# Shaping a nanobody against an ABM domain-containing protein

How can one binder satisfy both charged and oily surfaces? The site on this ABM domain-containing protein mixes glutamates and lysines, which need water or polar partners, with phenylalanine, methionines and prolines, which suit nonpolar packing.

Target sequence: MYARITHVKMTDVKAAVERINENKHLMTEMTGWISSRIVQVSDDEAMGIGFFQTKEDYEASEEQFGKIMGVMKDFMAGPPDVKSGNVLFHHEA

Starting nanobody: QVQLQESGGGLVQPGGSLRLSCAASGTFFRYFGMGWYRQAPGKERELVASIGSDGSARYAESVEGRFTISRDNVKNTLYLQMNSLKPEDTAMYYCRDFFEDSWGQGTQVTVSS

Here is the predicted structure of the unmutated complex.
Amino acid sequence: MYARITHVKMTDVKAAVERINENKHLMTEMTGWISSRIVQVSDDEAMGIGFFQTKEDYEASEEQFGKIMGVMKDFMAGPPDVKSGNVLFHHEA
Amino acid sequence: QVQLQESGGGLVQPGGSLRLSCAASGTFFRYFGMGWYRQAPGKERELVASIGSDGSARYAESVEGRFTISRDNVKNTLYLQMNSLKPEDTAMYYCRDFFEDSWGQGTQVTVSS
Repeated sequence: MYARITHVKMTDVKAAVERINENKHLMTEMTGWISSRIVQVSDDEAMGIGFFQTKEDYEASEEQFGKIMGVMKDFMAGPPDVKSGNVLFHHEA
Repeated sequence: QVQLQESGGGLVQPGGSLRLSCAASGTFFRYFGMGWYRQAPGKERELVASIGSDGSARYAESVEGRFTISRDNVKNTLYLQMNSLKPEDTAMYYCRDFFEDSWGQGTQVTVSS
């Protein structure tokens, strides 16, 4: 399991997330995509966490990631800070 | 609107090499992925290679081992080095910016003896 972690400053985090909700198909079209979470970490900052079956699926997602970020570009107040890595621990209720 | 300008296409014999360039204008070039696509007459546009913001590259099976995608974030330029060219590589080649969801005008690559 592999994850992308995206930190971005937004002019309106809730509106940006609403735009994402209107375009959820961009995520379901990614092969090997498992799930995503978007967290508002302050009034003007969001952190997204996307999970993929494999690193190869994550690498294949670059096109759709660009499109997803592009859908909300009007809300971006700066460039994203993106990190990625292997998920070393996964435990569900 | 972002502008993408391809160059470097041309006529080449089988086994030859070409280097395609795509000059991009945009504020977020280095933060998102880009790709090279091609379209042969009567066919749909197909992904040839893509490169992430971290430099990770992916290739279509038909070109793996022969083509190399790269990017220069200082010059805002995407490259495709094409070696060991075959007649089936003949197509119009397009670059694409995934964030802006935009395409260049294309550059023609023709491989014939």

Every structure and effect on binding here is computed rather than measured. Residues are numbered sequentially along each chain, not by an antibody convention.

At the start, the binder's CDR1 loop sets Phe28, Tyr31 and Phe32 against a nonpolar patch that includes target Met69, Pro79 and Pro80. CDR2 faces target Glu59 and Glu62, while CDR3 follows the helical surface toward target Lys73. Each step mutates the current lead, the best design so far, and is compared with it.

## Step 1: D54S

Is D54S favourable or unfavourable for binding?

Result: Neither; it looks neutral in the prediction and is not kept. Serine removes a CDR2 negative charge beside target Glu62, and binder Ser53 gains a backbone hydrogen bond to that glutamate. These contacts do not explain why no benefit follows.

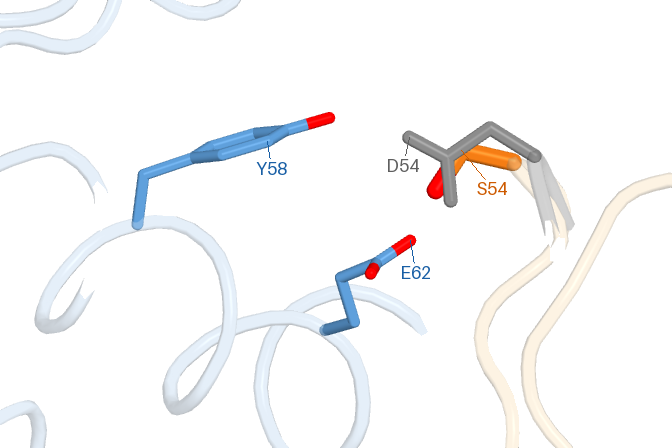
D54S beside target Tyr58 and Glu62, with the old side chain gray, the new one orange and target residues blue. These views use one predicted model apiece and draw its polar contacts as dashes; the description keeps to bonds found in a majority of the models.

## Step 2: R58K, F99Y, D101G

Do R58K, F99Y and D101G weaken the interaction?

Result: Yes, the modelled interaction weakens, so the current lead stays. Binder Lys58 and Tyr99 keep their predecessors' packing partners, while Gly101 gives up a marginal touch on target Lys67. Although binder Asp54 gains hydrogen bonds, CDR1 loses some packing and binder Glu100 loses its salt bridge to target Lys73. Those losses may outweigh the gains.

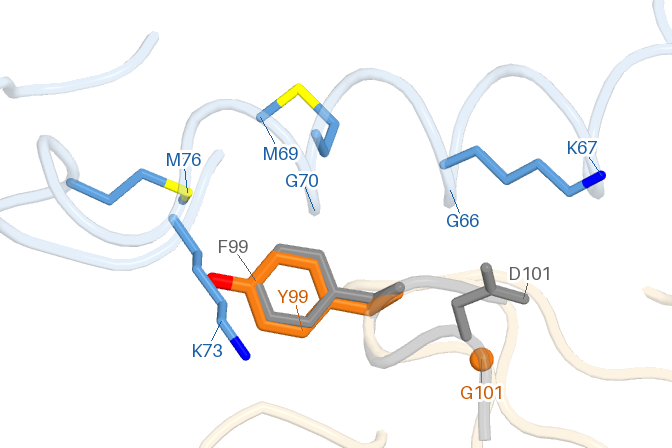
F99Y and D101G with target Lys67, Met69, Lys73 and Met76.

## Step 3: G52I, D54S, F99H

Is the G52I, D54S, F99H variant predicted to bind more strongly?

Result: No, it appears to bind far more weakly and is dropped. It has no reliable placement on the target. Isoleucine may crowd target Glu62, which binder Gly52 only grazed, and histidine may be too polar to replace binder Phe99 against target Met69 and Met76.

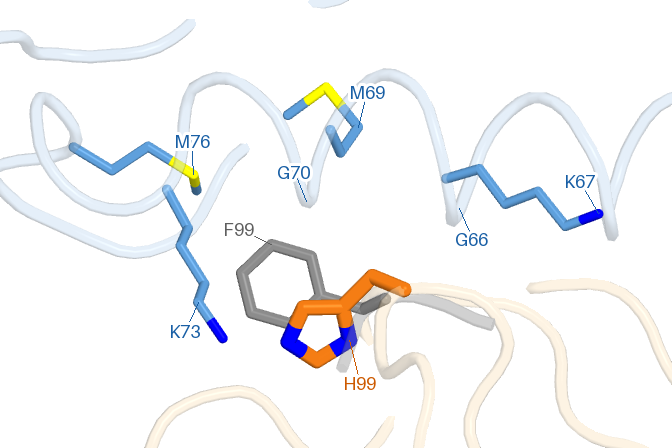
F99H with target Met69, Gly70, Lys73 and Met76.

## Step 4: G33R, G52T, E100Y

Are G33R, G52T and E100Y together favourable or unfavourable?

Result: Strongly unfavourable for predicted binding, so none is kept. The bound arrangement becomes uncertain. Both binder glycines lay at the edge of target Glu62, where larger side chains may not fit, and tyrosine cannot reproduce the salt bridge from binder Glu100 to target Lys73.

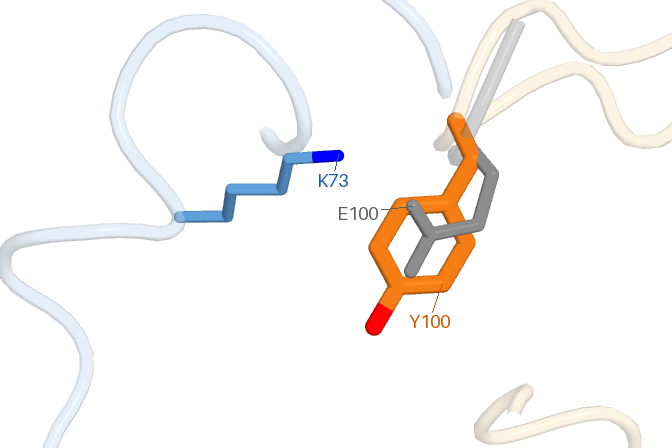
E100Y near target Lys73, with the variant laid onto the earlier design's pose.

## Step 5: E100Y

Does E100Y alone weaken the interaction?

Result: No, the computed interaction is essentially unaffected, and the current lead stands. Binder Tyr100 loses the salt bridge to target Lys73 and finds no lasting partner. That bridge therefore seems dispensable, which points to the glycine replacements as the likelier trouble in step 4.

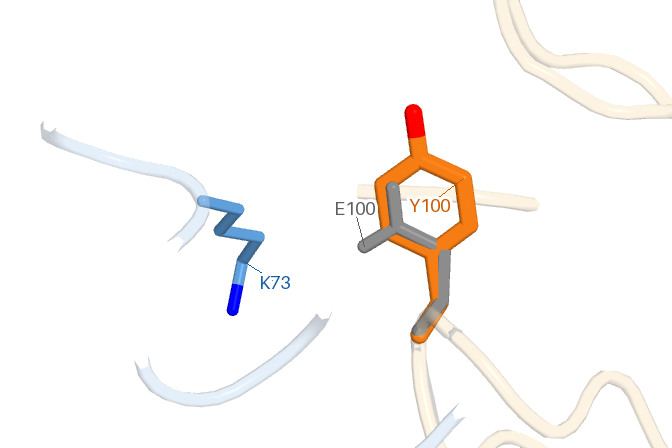
E100Y beside target Lys73.

## Step 6: F32I, G33S, F99Y

Is the F32I, G33S, F99Y variant expected to bind more strongly?

Result: No, it appears far weaker and is discarded. Its position on the target is too uncertain to read contacts. Binder Phe32 had rested against target Phe65, Met69 and Pro80, and branched isoleucine may fill that space poorly, though the other mutations could also contribute.

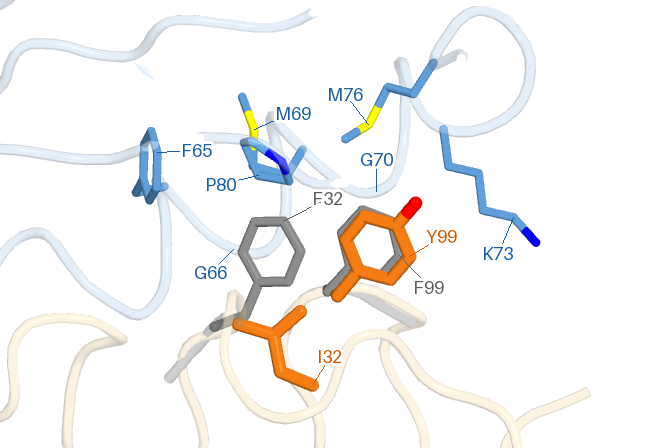
F99Y and F32I with target Phe65, Met69, Met76 and Pro80.

## Step 7: Y31R, F32Y, S56Y

Do Y31R, F32Y and S56Y favour or disfavour binding?

Result: They disfavour predicted binding and are left behind. In CDR1, Arg31 loses tyrosine's packing on target Pro79 and Pro80, and Tyr32 keeps target Pro80 but leaves Phe65 and Met69. CDR2 gains hydrogen bonds, from Tyr56 to target Glu59 and from Ser53 to target Glu62, but these apparently cannot repay the lost nonpolar contact.

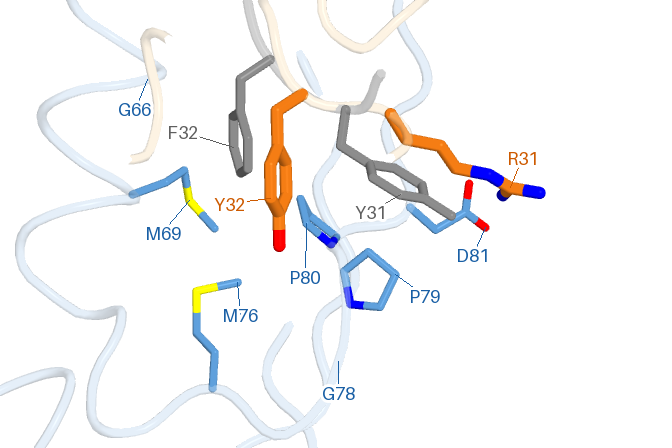
F32Y and Y31R with target Met69, Pro79, Pro80 and Asp81.

## Step 8: G33A

Does G33A weaken the interaction?

Result: No, the modelled interaction tightens greatly, and this becomes the current lead. The added CDR1 methyl group rests against target Glu62, which glycine scarcely reached. Target Glu63 also changes partners, leaving binder Tyr37 and Arg96 for a hydrogen bond with binder Ser50 and a salt bridge with binder Arg58. Alanine plausibly fills a small gap and steadies the loop.

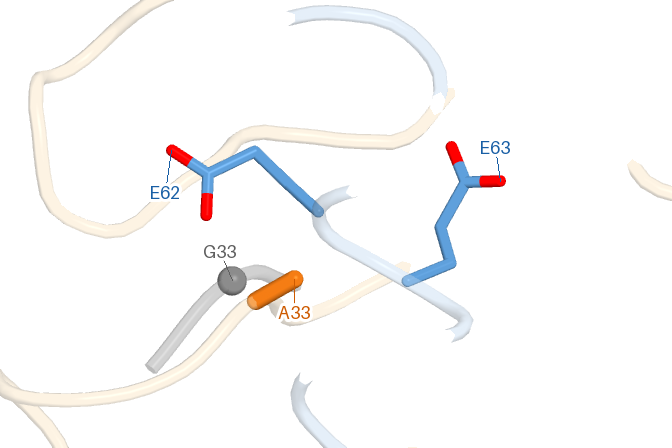
G33A beside target Glu62 and Glu63.

## Step 9: S53L, D54N, R58K

Is the S53L, D54N, R58K variant predicted to bind more strongly?

Result: No, it appears to bind more weakly and is not kept. In CDR2, Leu53 adds a backbone hydrogen bond to target Glu62 and packing on target Val82, while Asn54 removes a repelling charge. Binder Lys58 still pairs with target Glu63 but loses arginine's contact with target Ala60, a loss that at best partly explains the outcome.

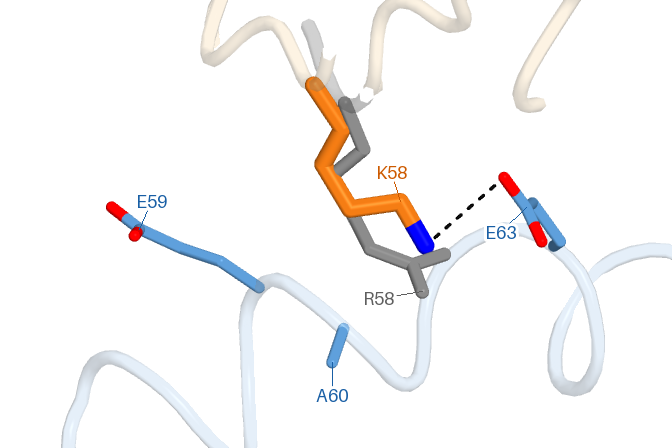
R58K with target Glu59, Ala60 and Glu63.

## Step 10: S56V

Is S56V favourable or unfavourable for binding?

Result: Neither; it is predicted to be neutral, leaving the current lead unchanged. Binder Ser56 only brushed target Glu62, and valine makes no consistent contact, so this CDR2 position seems to contribute little here.

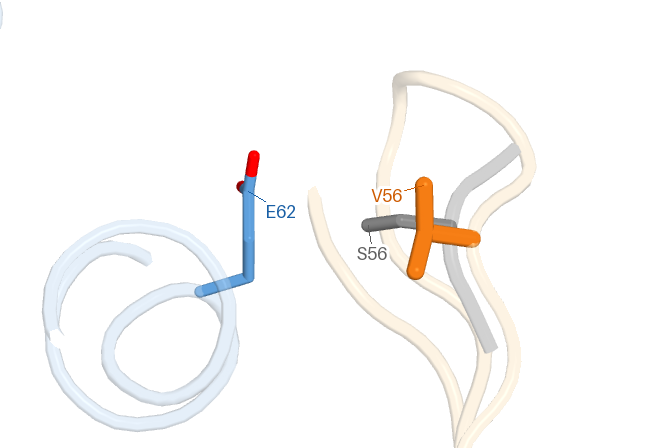
S56V near target Glu62.

## Step 11: R30E, S56V, F98Y

Do R30E, S56V and F98Y loosen the interaction?

Result: No, the computed interaction tightens, and all three enter the current lead. In CDR3, Tyr98 keeps the packing on target Glu63 and Lys67 and adds Gly66. Binder Phe28 now reaches target Met76, and binder Glu100 gains a backbone hydrogen bond to target Lys73. Binder Glu30 and Val56 have no stable target partners, making tyrosine a plausible contributor, but its effect is not isolated.

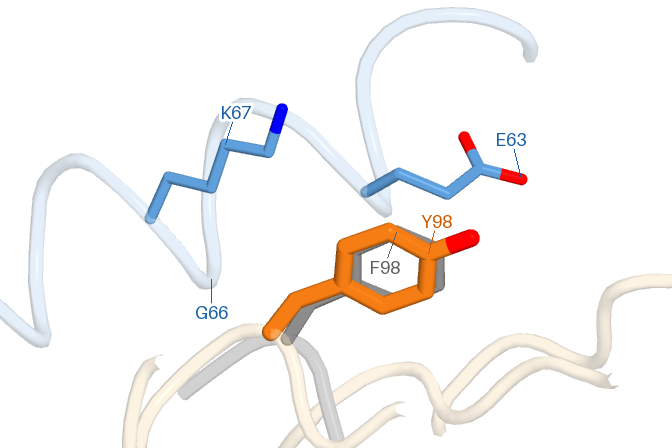
F98Y with target Glu63, Gly66 and Lys67.

## Step 12: A33S, R58H, F99W

Is the A33S, R58H, F99W variant predicted to hold the target more tightly?

Result: No, it appears far weaker and is dropped. No dependable complex emerges, so explanations are tentative. Serine adds a hydroxyl where binder Ala33 fitted closely, histidine may fall short of binder Arg58's salt bridge to target Glu63, and tryptophan may overfill the space by target Met69 and Met76.

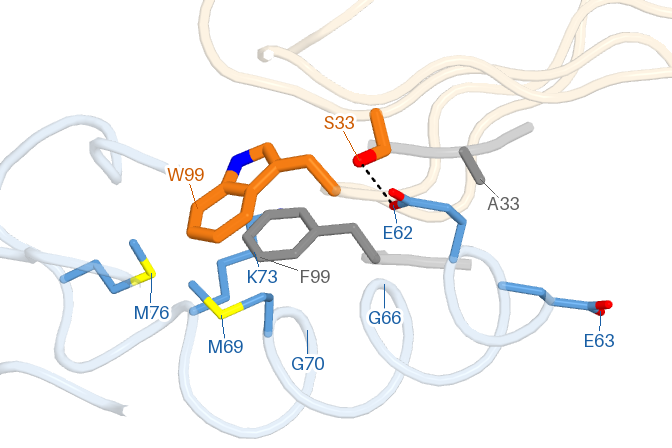
F99W and A33S with target Glu62, Glu63, Met69 and Met76.

## Step 13: Y98M

Is Y98M favourable or unfavourable?

Result: Strongly unfavourable for modelled binding, so tyrosine stays. Methionine touches the same target residues, Glu63, Gly66 and Lys67. However, binder Ala33 loses its packing on target Glu63, and binder Arg58 loses its hydrogen bond to the backbone of target Ala60. A rigid ring may brace the interface in a way a flexible chain cannot.

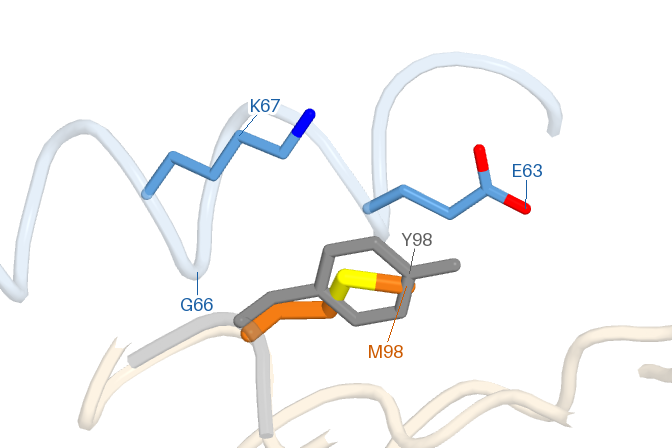
Y98M with target Glu63, Gly66 and Lys67.

## Step 14: F28L, S53A, D54S

Do F28L, S53A and D54S weaken the interaction?

Result: No, the predicted interaction tightens, making this the current lead. Binder Ser54 replaces repulsion of target Glu62 with side-chain and backbone hydrogen bonds, and binder Ala53 adds another through its backbone. Binder Val56 now meets target Glu59.

These gains may outweigh the losses: binder Leu28 retains only target Pro79, binder Tyr98 leaves target Gly66, and binder Glu100 loses its backbone bond. Since D54S alone looked neutral in step 1, any benefit from it probably depends on its surroundings.

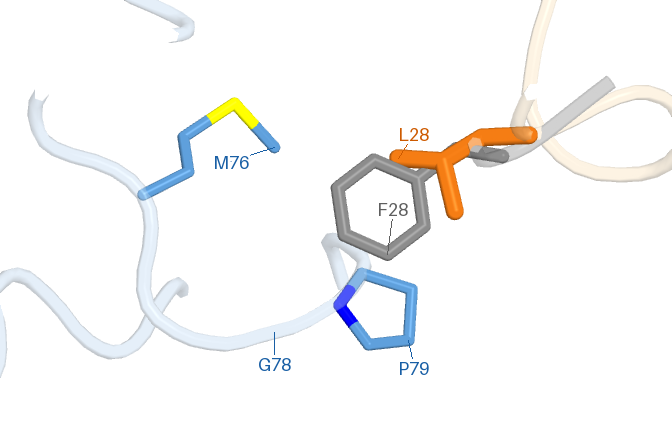
F28L with target Met76, Gly78 and Pro79.

## Step 15: S54G, V56S, E100D

Is the S54G, V56S, E100D variant expected to bind more strongly?

Result: No, it appears weaker and is set aside. Binder Ser56 still touches target Glu59, and binder Asp100 preserves the salt bridge to target Lys73. Binder Gly54, however, loses serine's hydrogen bonds to target Glu62, a likely cost alongside reduced packing by binder Phe32 and Ala33.

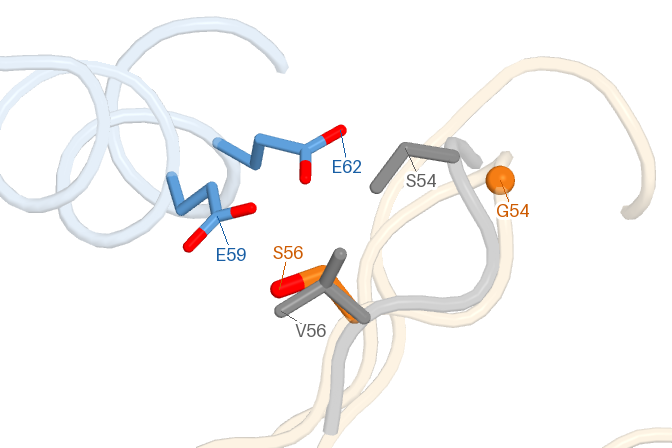
V56S and S54G with target Glu59 and Glu62.

## Step 16: F32G, S50I, F99W

Are F32G, S50I and F99W favourable or unfavourable together?

Result: Strongly unfavourable in the prediction, and the current lead stays. The variant cannot be placed reliably. Glycine removes the binder ring that covered target Phe65, Gly66, Met69 and Pro80, isoleucine lacks the hydroxyl binder Ser50 offered target Glu63, and tryptophan enlarges a well-packed CDR3 side chain. Any of these could be responsible.

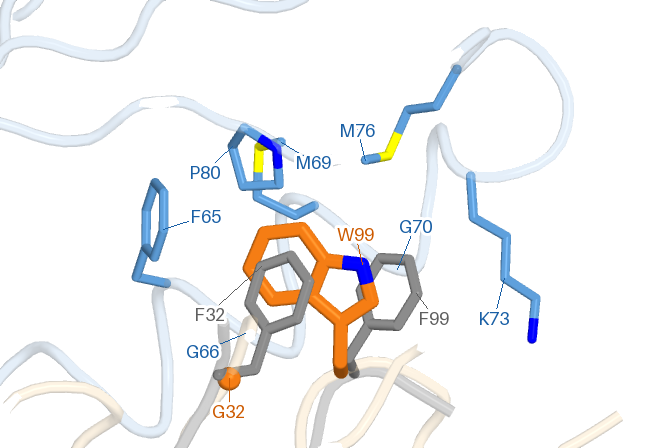
F99W and F32G laid onto the earlier design's pose, with target Phe65, Met69, Met76 and Pro80.

## Step 17: L28S

Does L28S weaken the interaction?

Result: Yes, it greatly weakens the computed interaction, so leucine stays. Serine loses the contact with target Pro79, and binder Phe32 no longer reaches target Gly66. A nonpolar side chain here may anchor CDR1 more than its modest contact suggests.

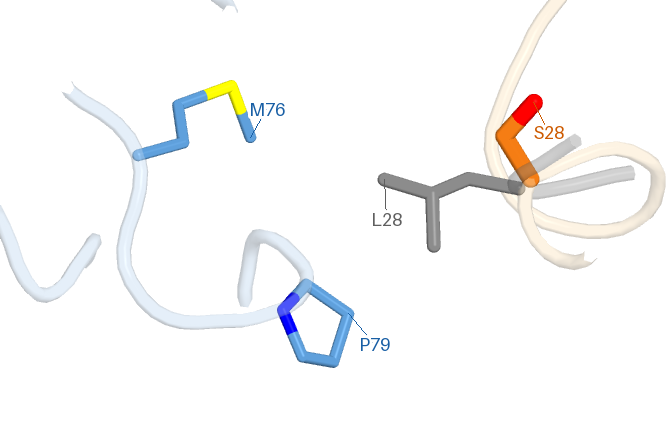
L28S with target Met76 and Pro79.

## Which design comes out best?

The step 14 design is best overall, with a confidently modelled interface and far better predicted binding than the start. It carries F28L, R30E, G33A, S53A, D54S, S56V and F98Y.

Final sequence: QVQLQESGGGLVQPGGSLRLSCAASGTLFEYFAMGWYRQAPGKERELVASIGASGVARYAESVEGRFTISRDNVKNTLYLQMNSLKPEDTAMYYCRDYFEDSWGQGTQVTVSS

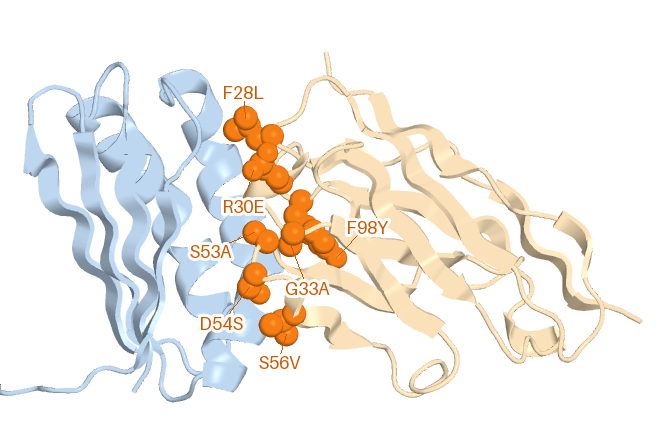
The final complex, with the target pale blue, the binder pale orange and side chains that differ from the start as orange spheres.

## What does this target want from a binder?

The predictions favour nonpolar cover from CDR1: Leu28 and Tyr31 on the target's prolines, and Phe32 against target Phe65 and Met69. In CDR3 they favour aromatic rings, with Tyr98 along target Glu63 and Lys67, and Phe99 by target Met69 and Met76.

Around target Glu62 and Glu63, they favour small, uncharged binder residues: Ala33 for close packing, and Ser50 and Ser54 for hydrogen bonds. Binder Arg58 lies against target Ala60, while the salt bridge from binder Glu100 appears optional.

They argue against serine at binder position 28 and methionine at 98. Bulky residues at binder positions 33 and 52, and replacements for Phe32, Arg58 or Phe99, also look risky, although those were tried only alongside other mutations.